Changes at an antibody Fv's interface with the bacterial ribosomal protein bS16, worked through one mutant at a time

Target, small ribosomal subunit protein bS16 from Bacteria: MVVIRLQRRGTKKTPHHRIVATDRSRSQGGRVLETLGHYDPSYNPPHFALDTSRVAHWVSEGAQISDAVEKLTKRFQHVPVASTKK
Starting Fv, heavy chain (H:) and light chain (L:): VH: QVQLQESGGGLVNLGGSMTLSCVASGFNFKQAQMSWVRQTPEKTLELVAAIAGYGIEAYYPDTLKGRVTISRDNAKKTLYLQMSSLNFEDTALYYCARMPLRPHFIDYWGQGTTVTVSS VL: DIELTQSPPSLPVSLGDQVSISCRSSQSLLNSKGNTYLHWYLQKPGQSPKLVIYKVSNRASGVPDRFSGSGSGTDFTLKISRVAAEDLGLYFCSQEDGLKSTFGSGTKLEIK

Everything here is a prediction: the structures and the changes in binding were computed, not measured. Residues are numbered sequentially along each chain shown, not by an antibody scheme. H: and L: mark the binder's chains, and bS16 residues are called target residues.

The site on bS16 combines helical residues (Thr52, Ser53, Val55, Ala56, His57, Val59, Ser60, Glu61, Glu70 and Thr73) with a loop, Gly62 to Ile65. It therefore offers small greasy patches, hydroxyls, exposed loop backbone and two acids. In the starting model the heavy chain did the work. H:Lys30 paired with target Glu70, and the H:Gln31 side chain hydrogen-bonded to the backbone of target Gly62 and Ala63. H:Tyr54 and H:Ile56 covered the greasy patches, H:Glu57 met target Thr52 and Ser53, and H:Leu101, H:Arg102 and H:His104 sat near target Ser60 to Gly62. Each mutant below was built on the current lead, which at first was this starting design.

The first mutant carried H:p.Tyr54Thr, in CDR-H2. The tyrosine lay against target Val59, Ile65 and Glu70, and its side chain hydrogen-bonded to the backbone of Ile65. The change was computed to be strongly unfavorable, and the lead stayed as it was. No reliable placement came back for Thr54. The likely reason is size: threonine has no aromatic ring to cover that patch.

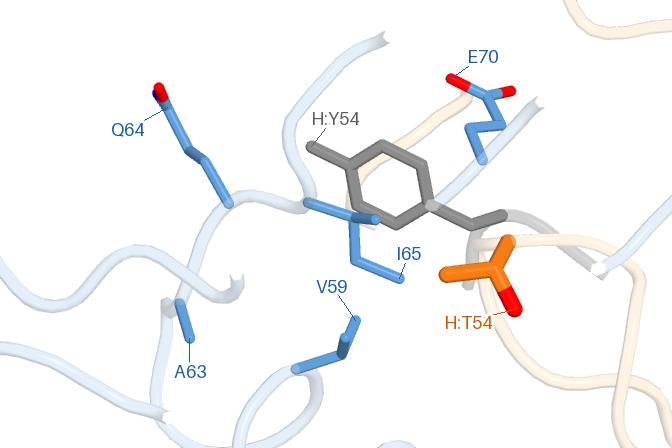
Close-up of H:p.Tyr54Thr laid onto the earlier design's pose, with the old side chain in gray, the new one in orange and target Val59, Ala63, Gln64, Ile65 and Glu70 in blue. Here and below, any dashes link polar atoms that lie close in one sampled model; some don't hold up in repeat predictions, and the text doesn't count them.

The next mutant combined H:p.Glu57Gln, H:p.Leu101Pro and L:p.Glu96Gln. H:Glu57 touched target Thr52 and Ser53, with a hydrogen bond to Ser53; H:Leu101 lay on Ser60 and Gly62; L:Glu96 had no lasting target contact. The mutant came out ahead in the prediction, and all three changes were carried forward. Gln57 kept the Ser53 hydrogen bond, Pro101 kept only Gly62, and H:Lys30 now also lay against Glu70. Gln57 probably suits the hydroxyls because it is polar without being charged, but the three changes can't be separated.

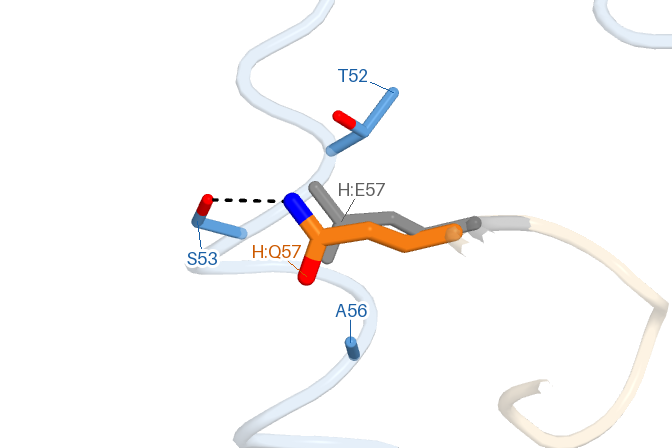
Close-up of H:p.Glu57Gln, with target Thr52, Ser53 and Ala56.

Another mutant brought together H:p.Gln31His, H:p.Tyr54Arg, H:p.Pro101Leu and H:p.Arg102Glu. In the current lead, the Gln31 side chain hydrogen-bonded to the backbone of target Gly62, Tyr54 held its patch, Pro101 touched Gly62, and Arg102 shared a backbone-to-backbone hydrogen bond with Ser60 while lying against Glu61. In silico it underperformed by a wide margin and was dropped. None of the four new residues could be placed with confidence. Glu102 would put a negative charge near target Glu61, a plausible part of the problem, though the blame can't be divided.

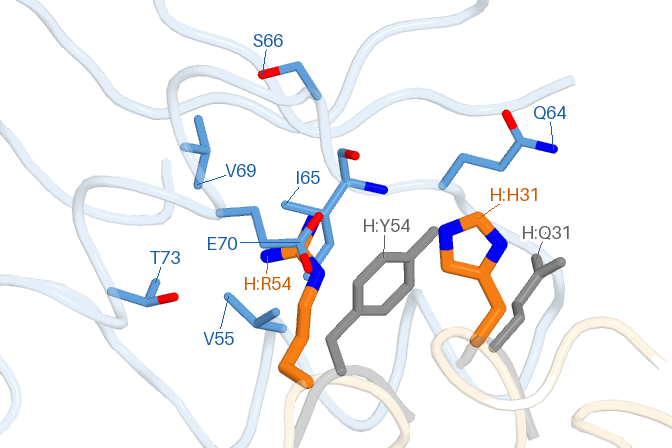
Close-up of H:p.Tyr54Arg and H:p.Gln31His laid onto the earlier design's pose, with target Val55, Gln64, Ile65, Ser66, Val69, Glu70 and Thr73.

H:p.Ala58Pro was then tried alone. Ala58 sits in CDR-H2 but had no lasting contact with the target. The prediction came out level, so the lead was kept without this change. Pro58 made no steady contact either, and the neighboring H:Ile56 lost its touch on target Ala56. A near-neutral result fits a residue that doesn't meet the target directly.

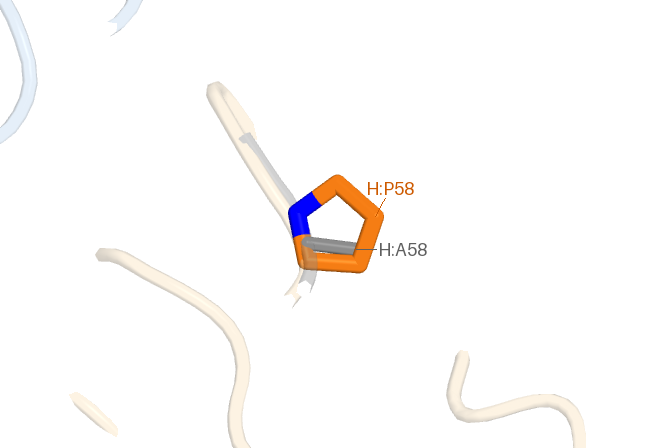
Close-up of H:p.Ala58Pro, where no target residue is close enough to be drawn.

The following mutant held H:p.Lys30Arg, H:p.Tyr54Gln, H:p.Ile56Pro and H:p.Arg102Gln. Lys30 paired with target Glu70, Tyr54 covered Val59, Ile65 and Glu70, Ile56 filled a patch formed by Thr52, Val55, Ala56 and Thr73, and Arg102 met Ser60 and Glu61. The mutant was computed to be heavily unfavorable, and the lead didn't change. The model offered no dependable position for any of the new side chains. Gln54 is polar and lacks a ring, which probably hurt, but it was one change among four.

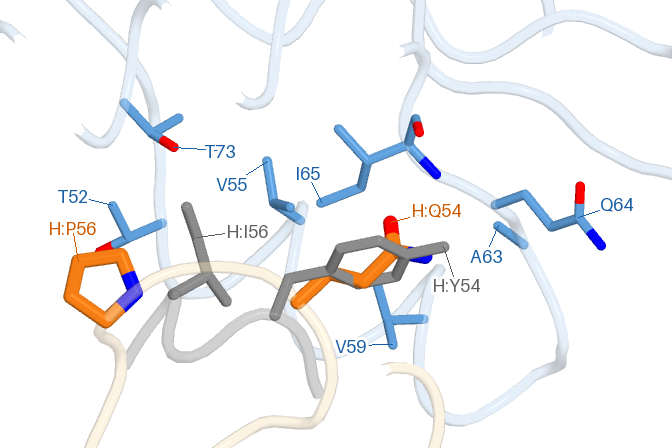
Close-up of H:p.Ile56Pro and H:p.Tyr54Gln laid onto the earlier design's pose, with target Thr52, Val55, Val59, Ala63, Gln64, Ile65 and Thr73.

Next came H:p.Gln31Arg, H:p.Ala32Ser, H:p.Ala58Pro and H:p.Phe105Tyr together. Only Gln31 had a steady target contact, its side-chain hydrogen bond to the backbone of Gly62. This mutant outperformed the current lead in silico, and all four changes were carried forward, Pro58 now among them. Arg31 kept the Gly62 hydrogen bond and also lay along target Gln64. H:Gln57 gained a hydrogen bond to Thr52, while H:Ile56 again lost Ala56. The longer reach of arginine may have helped, but the gain belongs to the group.

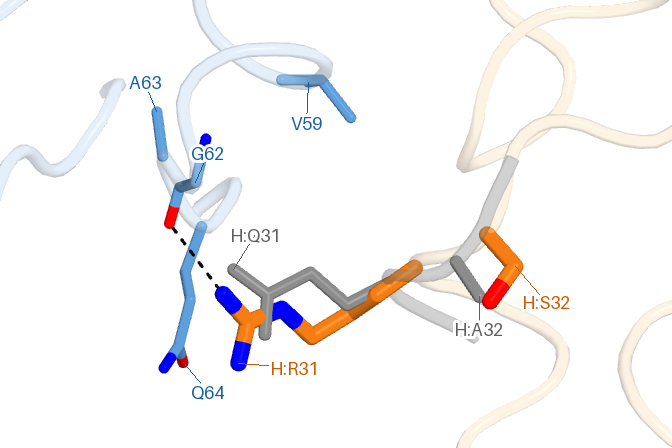
Close-up of H:p.Gln31Arg and H:p.Ala32Ser, with target Val59, Gly62, Ala63 and Gln64.

H:p.Tyr54Arg was now tested by itself. In the new lead, Tyr54 touched target Gln64 as well as Val59, Ile65 and Glu70, and it kept its hydrogen bond to the Ile65 backbone. The single change came out far behind in the prediction and was not kept. Arg54 had no believable pose. Arginine is long enough to reach the patch, so the loss probably reflects the missing aromatic ring rather than length.

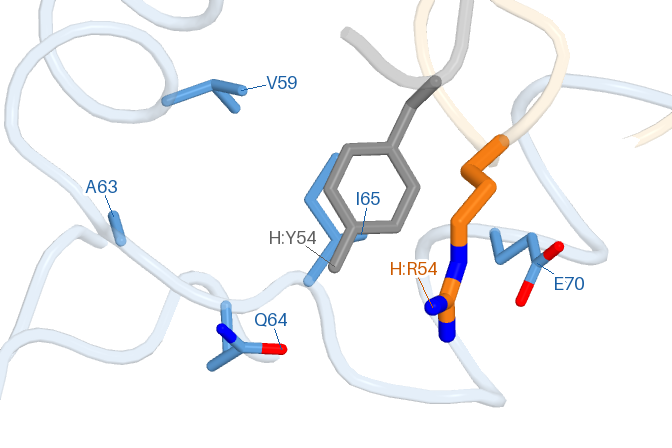
Close-up of H:p.Tyr54Arg, with target Val59, Ala63, Gln64, Ile65 and Glu70.

A further mutant carried H:p.Lys30Arg, H:p.Arg31Lys, H:p.Gln57Glu and H:p.Pro101Leu. Lys30 paired with target Glu70, Arg31 met Gly62 and Gln64, Gln57 bonded to Thr52 and Ser53, and Pro101 made only glancing contact with Val59, Ser60 and Gly62. In silico it underperformed badly, and the lead stood. Here the interface was still modelled: Arg30 added a salt bridge to Asp67, and Glu57 held Thr52 and Ser53. However, Lys31 bonded to Gln64 instead of the Gly62 backbone, and H:Arg102 lost its backbone bond with Ser60. Those losses may matter, but the contacts don't fully explain so large a drop.

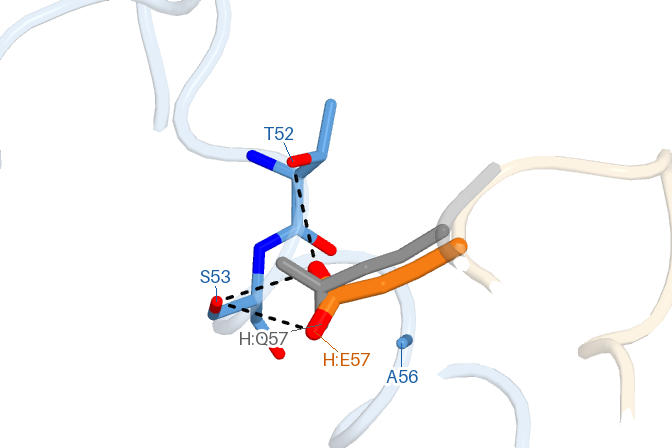
Close-up of H:p.Gln57Glu, with target Thr52, Ser53 and Ala56.

H:p.Ala52Ile, also in CDR-H2, changed a small residue that lay against target Ala56. It was computed to be strongly unfavorable and was set aside. Ile52 had no settled pose. The likeliest reason is bulk: isoleucine is considerably larger than alanine, and this position sits right against the helix.

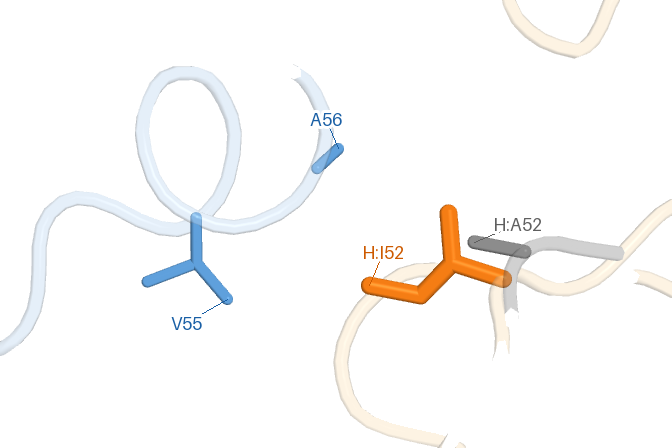
Close-up of H:p.Ala52Ile, with target Val55 and Ala56.

The next combination was H:p.Arg31Lys, H:p.Gln57Leu, H:p.Pro101Gly and L:p.Leu38Phe. Arg31 and Gln57 held their contacts with target Gly62, Gln64, Thr52 and Ser53; Pro101 only grazed the surface, and L:Leu38 had no steady contact. The mutant came out far behind in the prediction, leaving the lead unchanged. The new residues had no trustworthy placement. Leu57 can't hydrogen-bond to the target hydroxyls through its side chain, a probable cost, though not one isolated here.

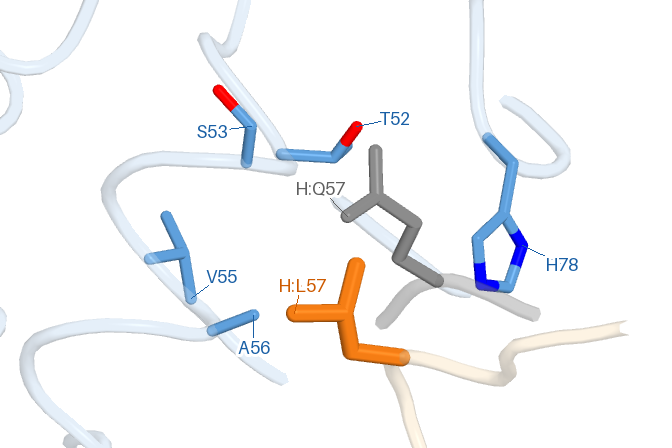
Close-up of H:p.Gln57Leu, with target Thr52, Ser53, Val55, Ala56 and His78.

H:p.Tyr54Val, H:p.Ile56Tyr, H:p.Gln57Asn and H:p.His104Tyr were then combined. Tyr54 and Gln57 had the contacts already described, Ile56 touched target Thr52, Val55, Ile65 and Thr73, and His104 lay on Ser60 with a hydrogen bond to Glu61. The mutant underperformed in silico by a large margin and went no further. The predicted interface was lost at all four positions. Val54 is greasy but small and ringless, which again may have left the tyrosine patch poorly covered.

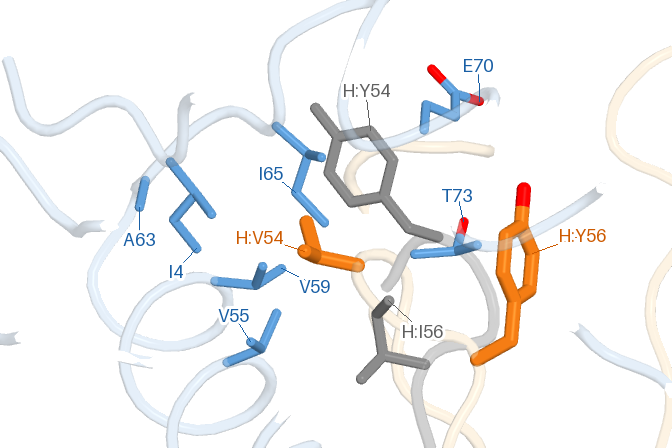
Close-up of H:p.Ile56Tyr and H:p.Tyr54Val laid onto the earlier design's pose, with target Ile4, Val55, Val59, Ala63, Ile65, Glu70 and Thr73.

H:p.Gly53Arg was a single change beside Tyr54, at a glycine that just brushed target Val59. It was computed to be very unfavorable, so Gly53 stayed. Arg53 had no confident position. A large charged side chain probably had no room where there had been none at all.

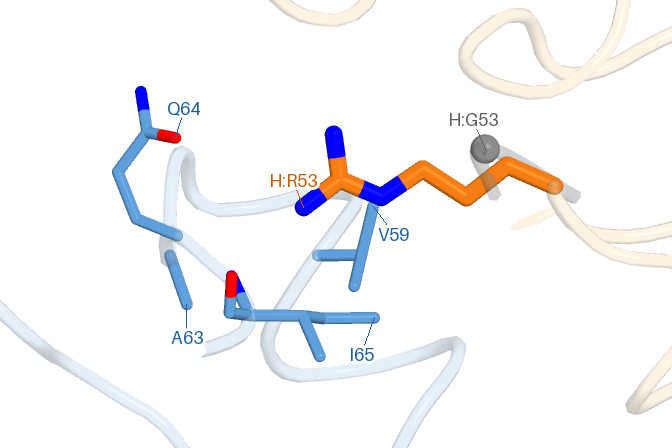
Close-up of H:p.Gly53Arg, with target Val59, Ala63, Gln64 and Ile65.

Another mutant joined H:p.Lys30Arg, H:p.Tyr54Glu, H:p.Pro58Ser and H:p.Tyr59Arg. Lys30 and Tyr54 both touched target Glu70, while Pro58 and Tyr59 had no steady contact. It came out far behind in the prediction and was discarded. No side chain in the set was placed reliably. Glu54 would bring a negative charge toward target Glu70 and remove the ring, a likely but unisolated cause.

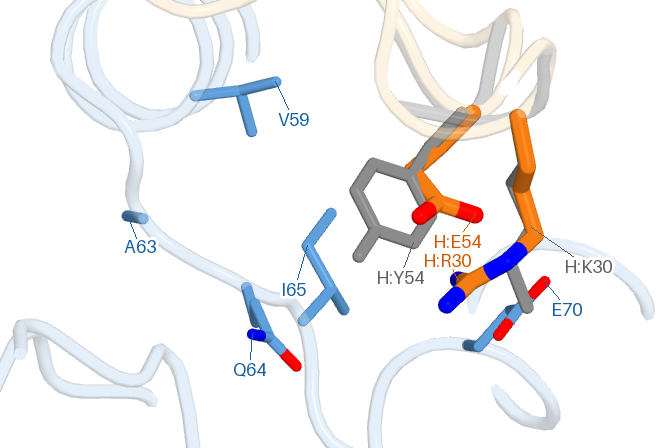
Close-up of H:p.Tyr54Glu and H:p.Lys30Arg laid onto the earlier design's pose, with target Val59, Ala63, Gln64, Ile65 and Glu70.

H:p.Arg31Ala tested the CDR-H1 arginine alone, the residue holding the Gly62 backbone and lying along target Gln64. The change underperformed in silico by a wide margin, and Arg31 remained. Ala31 only grazed Val59, and H:Tyr54 lost both its contact with Gln64 and its hydrogen bond to Ile65. Alanine's side chain is too short and nonpolar to replace those contacts, which probably explains much of the loss.

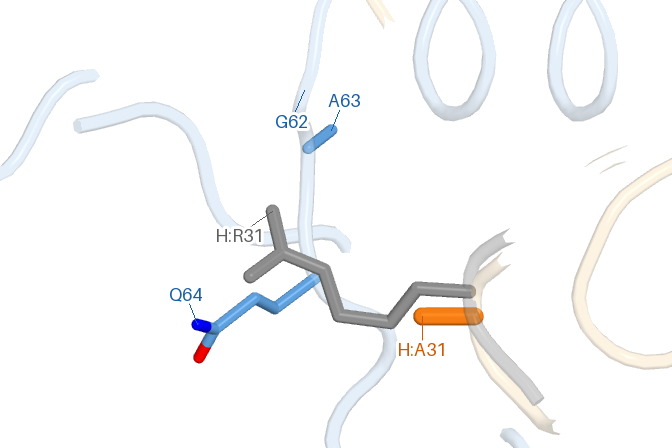
Close-up of H:p.Arg31Ala, with target Gly62, Ala63 and Gln64.

The mutant after that carried H:p.Arg31Tyr, H:p.Ile56Ala, H:p.Pro101Gly and H:p.Arg102Phe. Besides the contacts of Arg31 and Ile56 and the light touch of Pro101, it altered Arg102, which formed a salt bridge with target Glu61 and a backbone bond with Ser60. It was computed to be strongly unfavorable, and the lead was retained. All four replacements lacked a credible pose. Phe102 has no charge to pair with Glu61, one possible reason among several.

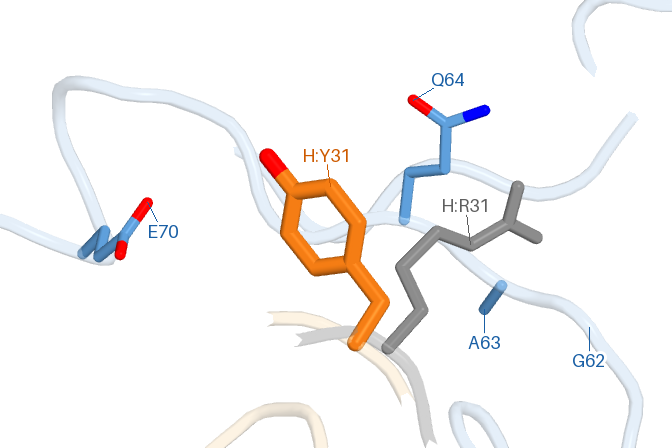
Close-up of H:p.Arg31Tyr laid onto the earlier design's pose, with target Gly62, Ala63, Gln64 and Glu70.

H:p.Ile56Val made a small cut to the side chain touching target Thr52, Val55, Ile65 and Thr73. The prediction showed no real difference, and Ile56 was kept. Val56 touched Val55 and Ala56 instead, and H:Gln57 moved its hydrogen bond from the Ser53 side chain to the Ser53 backbone. Both residues are greasy and branched, which probably explains the tolerance.

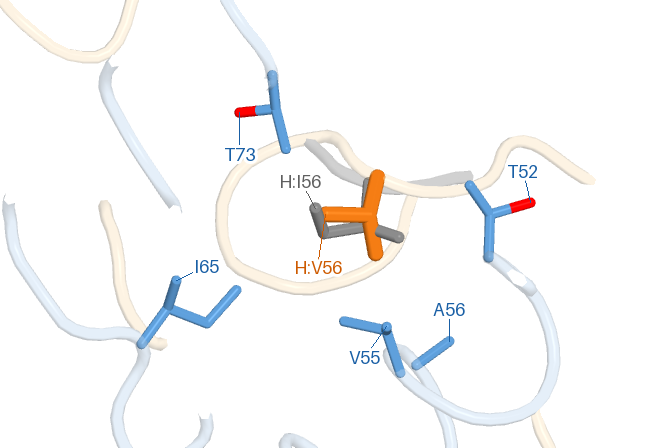
Close-up of H:p.Ile56Val, with target Thr52, Val55, Ala56, Ile65 and Thr73.

H:p.Pro103Lys altered a CDR-H3 residue with no steady target contact. It outperformed the current lead in silico and was carried forward. Lys103 still made no steady contact, but its neighbor H:Arg102 now also lay against target Gly62. That is a modest shift, and the contacts don't really explain the gain.

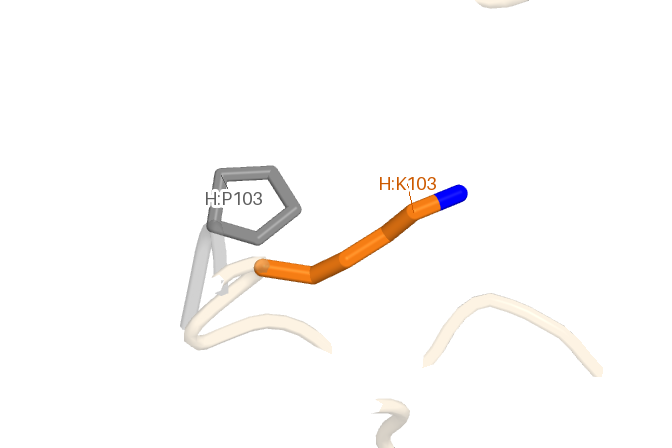
Close-up of H:p.Pro103Lys, where no target residue is close enough to be drawn.

That mutant was the overall best, and it was predicted to be far better than the starting design. It carries H:p.Gln31Arg, H:p.Ala32Ser, H:p.Glu57Gln, H:p.Ala58Pro, H:p.Leu101Pro, H:p.Pro103Lys, H:p.Phe105Tyr and L:p.Glu96Gln.

Final Fv, heavy and light chains: VH: QVQLQESGGGLVNLGGSMTLSCVASGFNFKRSQMSWVRQTPEKTLELVAAIAGYGIQPYYPDTLKGRVTISRDNAKKTLYLQMSSLNFEDTALYYCARMPPRKHYIDYWGQGTTVTVSS VL: DIELTQSPPSLPVSLGDQVSISCRSSQSLLNSKGNTYLHWYLQKPGQSPKLVIYKVSNRASGVPDRFSGSGSGTDFTLKISRVAAEDLGLYFCSQQDGLKSTFGSGTKLEIK

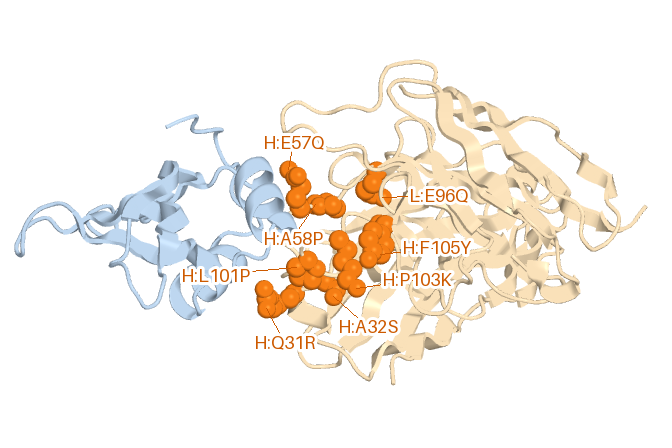
The whole final complex, with the target in pale blue, the binder in pale orange and the side chains that differ from the start as orange spheres.

For this site, the predictions favored an aromatic tyrosine at H:54 most clearly: threonine and arginine each failed there alone, and glutamine, valine and glutamate failed within groups. At H:31 they favored a long polar side chain that reaches the Gly62 backbone and Gln64. Arginine was in the lead and alanine failed alone, while lysine, histidine and tyrosine appeared only in losing groups. H:56 wanted a medium-sized greasy residue, isoleucine or valine. H:52 and H:53 were best left small, as alanine and glycine. At H:57 an uncharged polar glutamine suited target Thr52 and Ser53, though its advantage over glutamate was never isolated. Positive charge at H:30 and H:102 matched target Glu70 and Glu61. Arginine at H:30 appeared only in losing groups, so lysine is the safer choice there rather than a proven need. H:His104 likewise met Ser60 and Glu61, and its one replacement was never tested alone. What the predictions advise against is bulk at H:52 and H:53, loss of the ring at H:54, and a short nonpolar residue at H:31. Negative charge facing the target's two acids is also best avoided, though that rests on grouped changes. Positions without direct contact still deserve a try, as H:103 showed.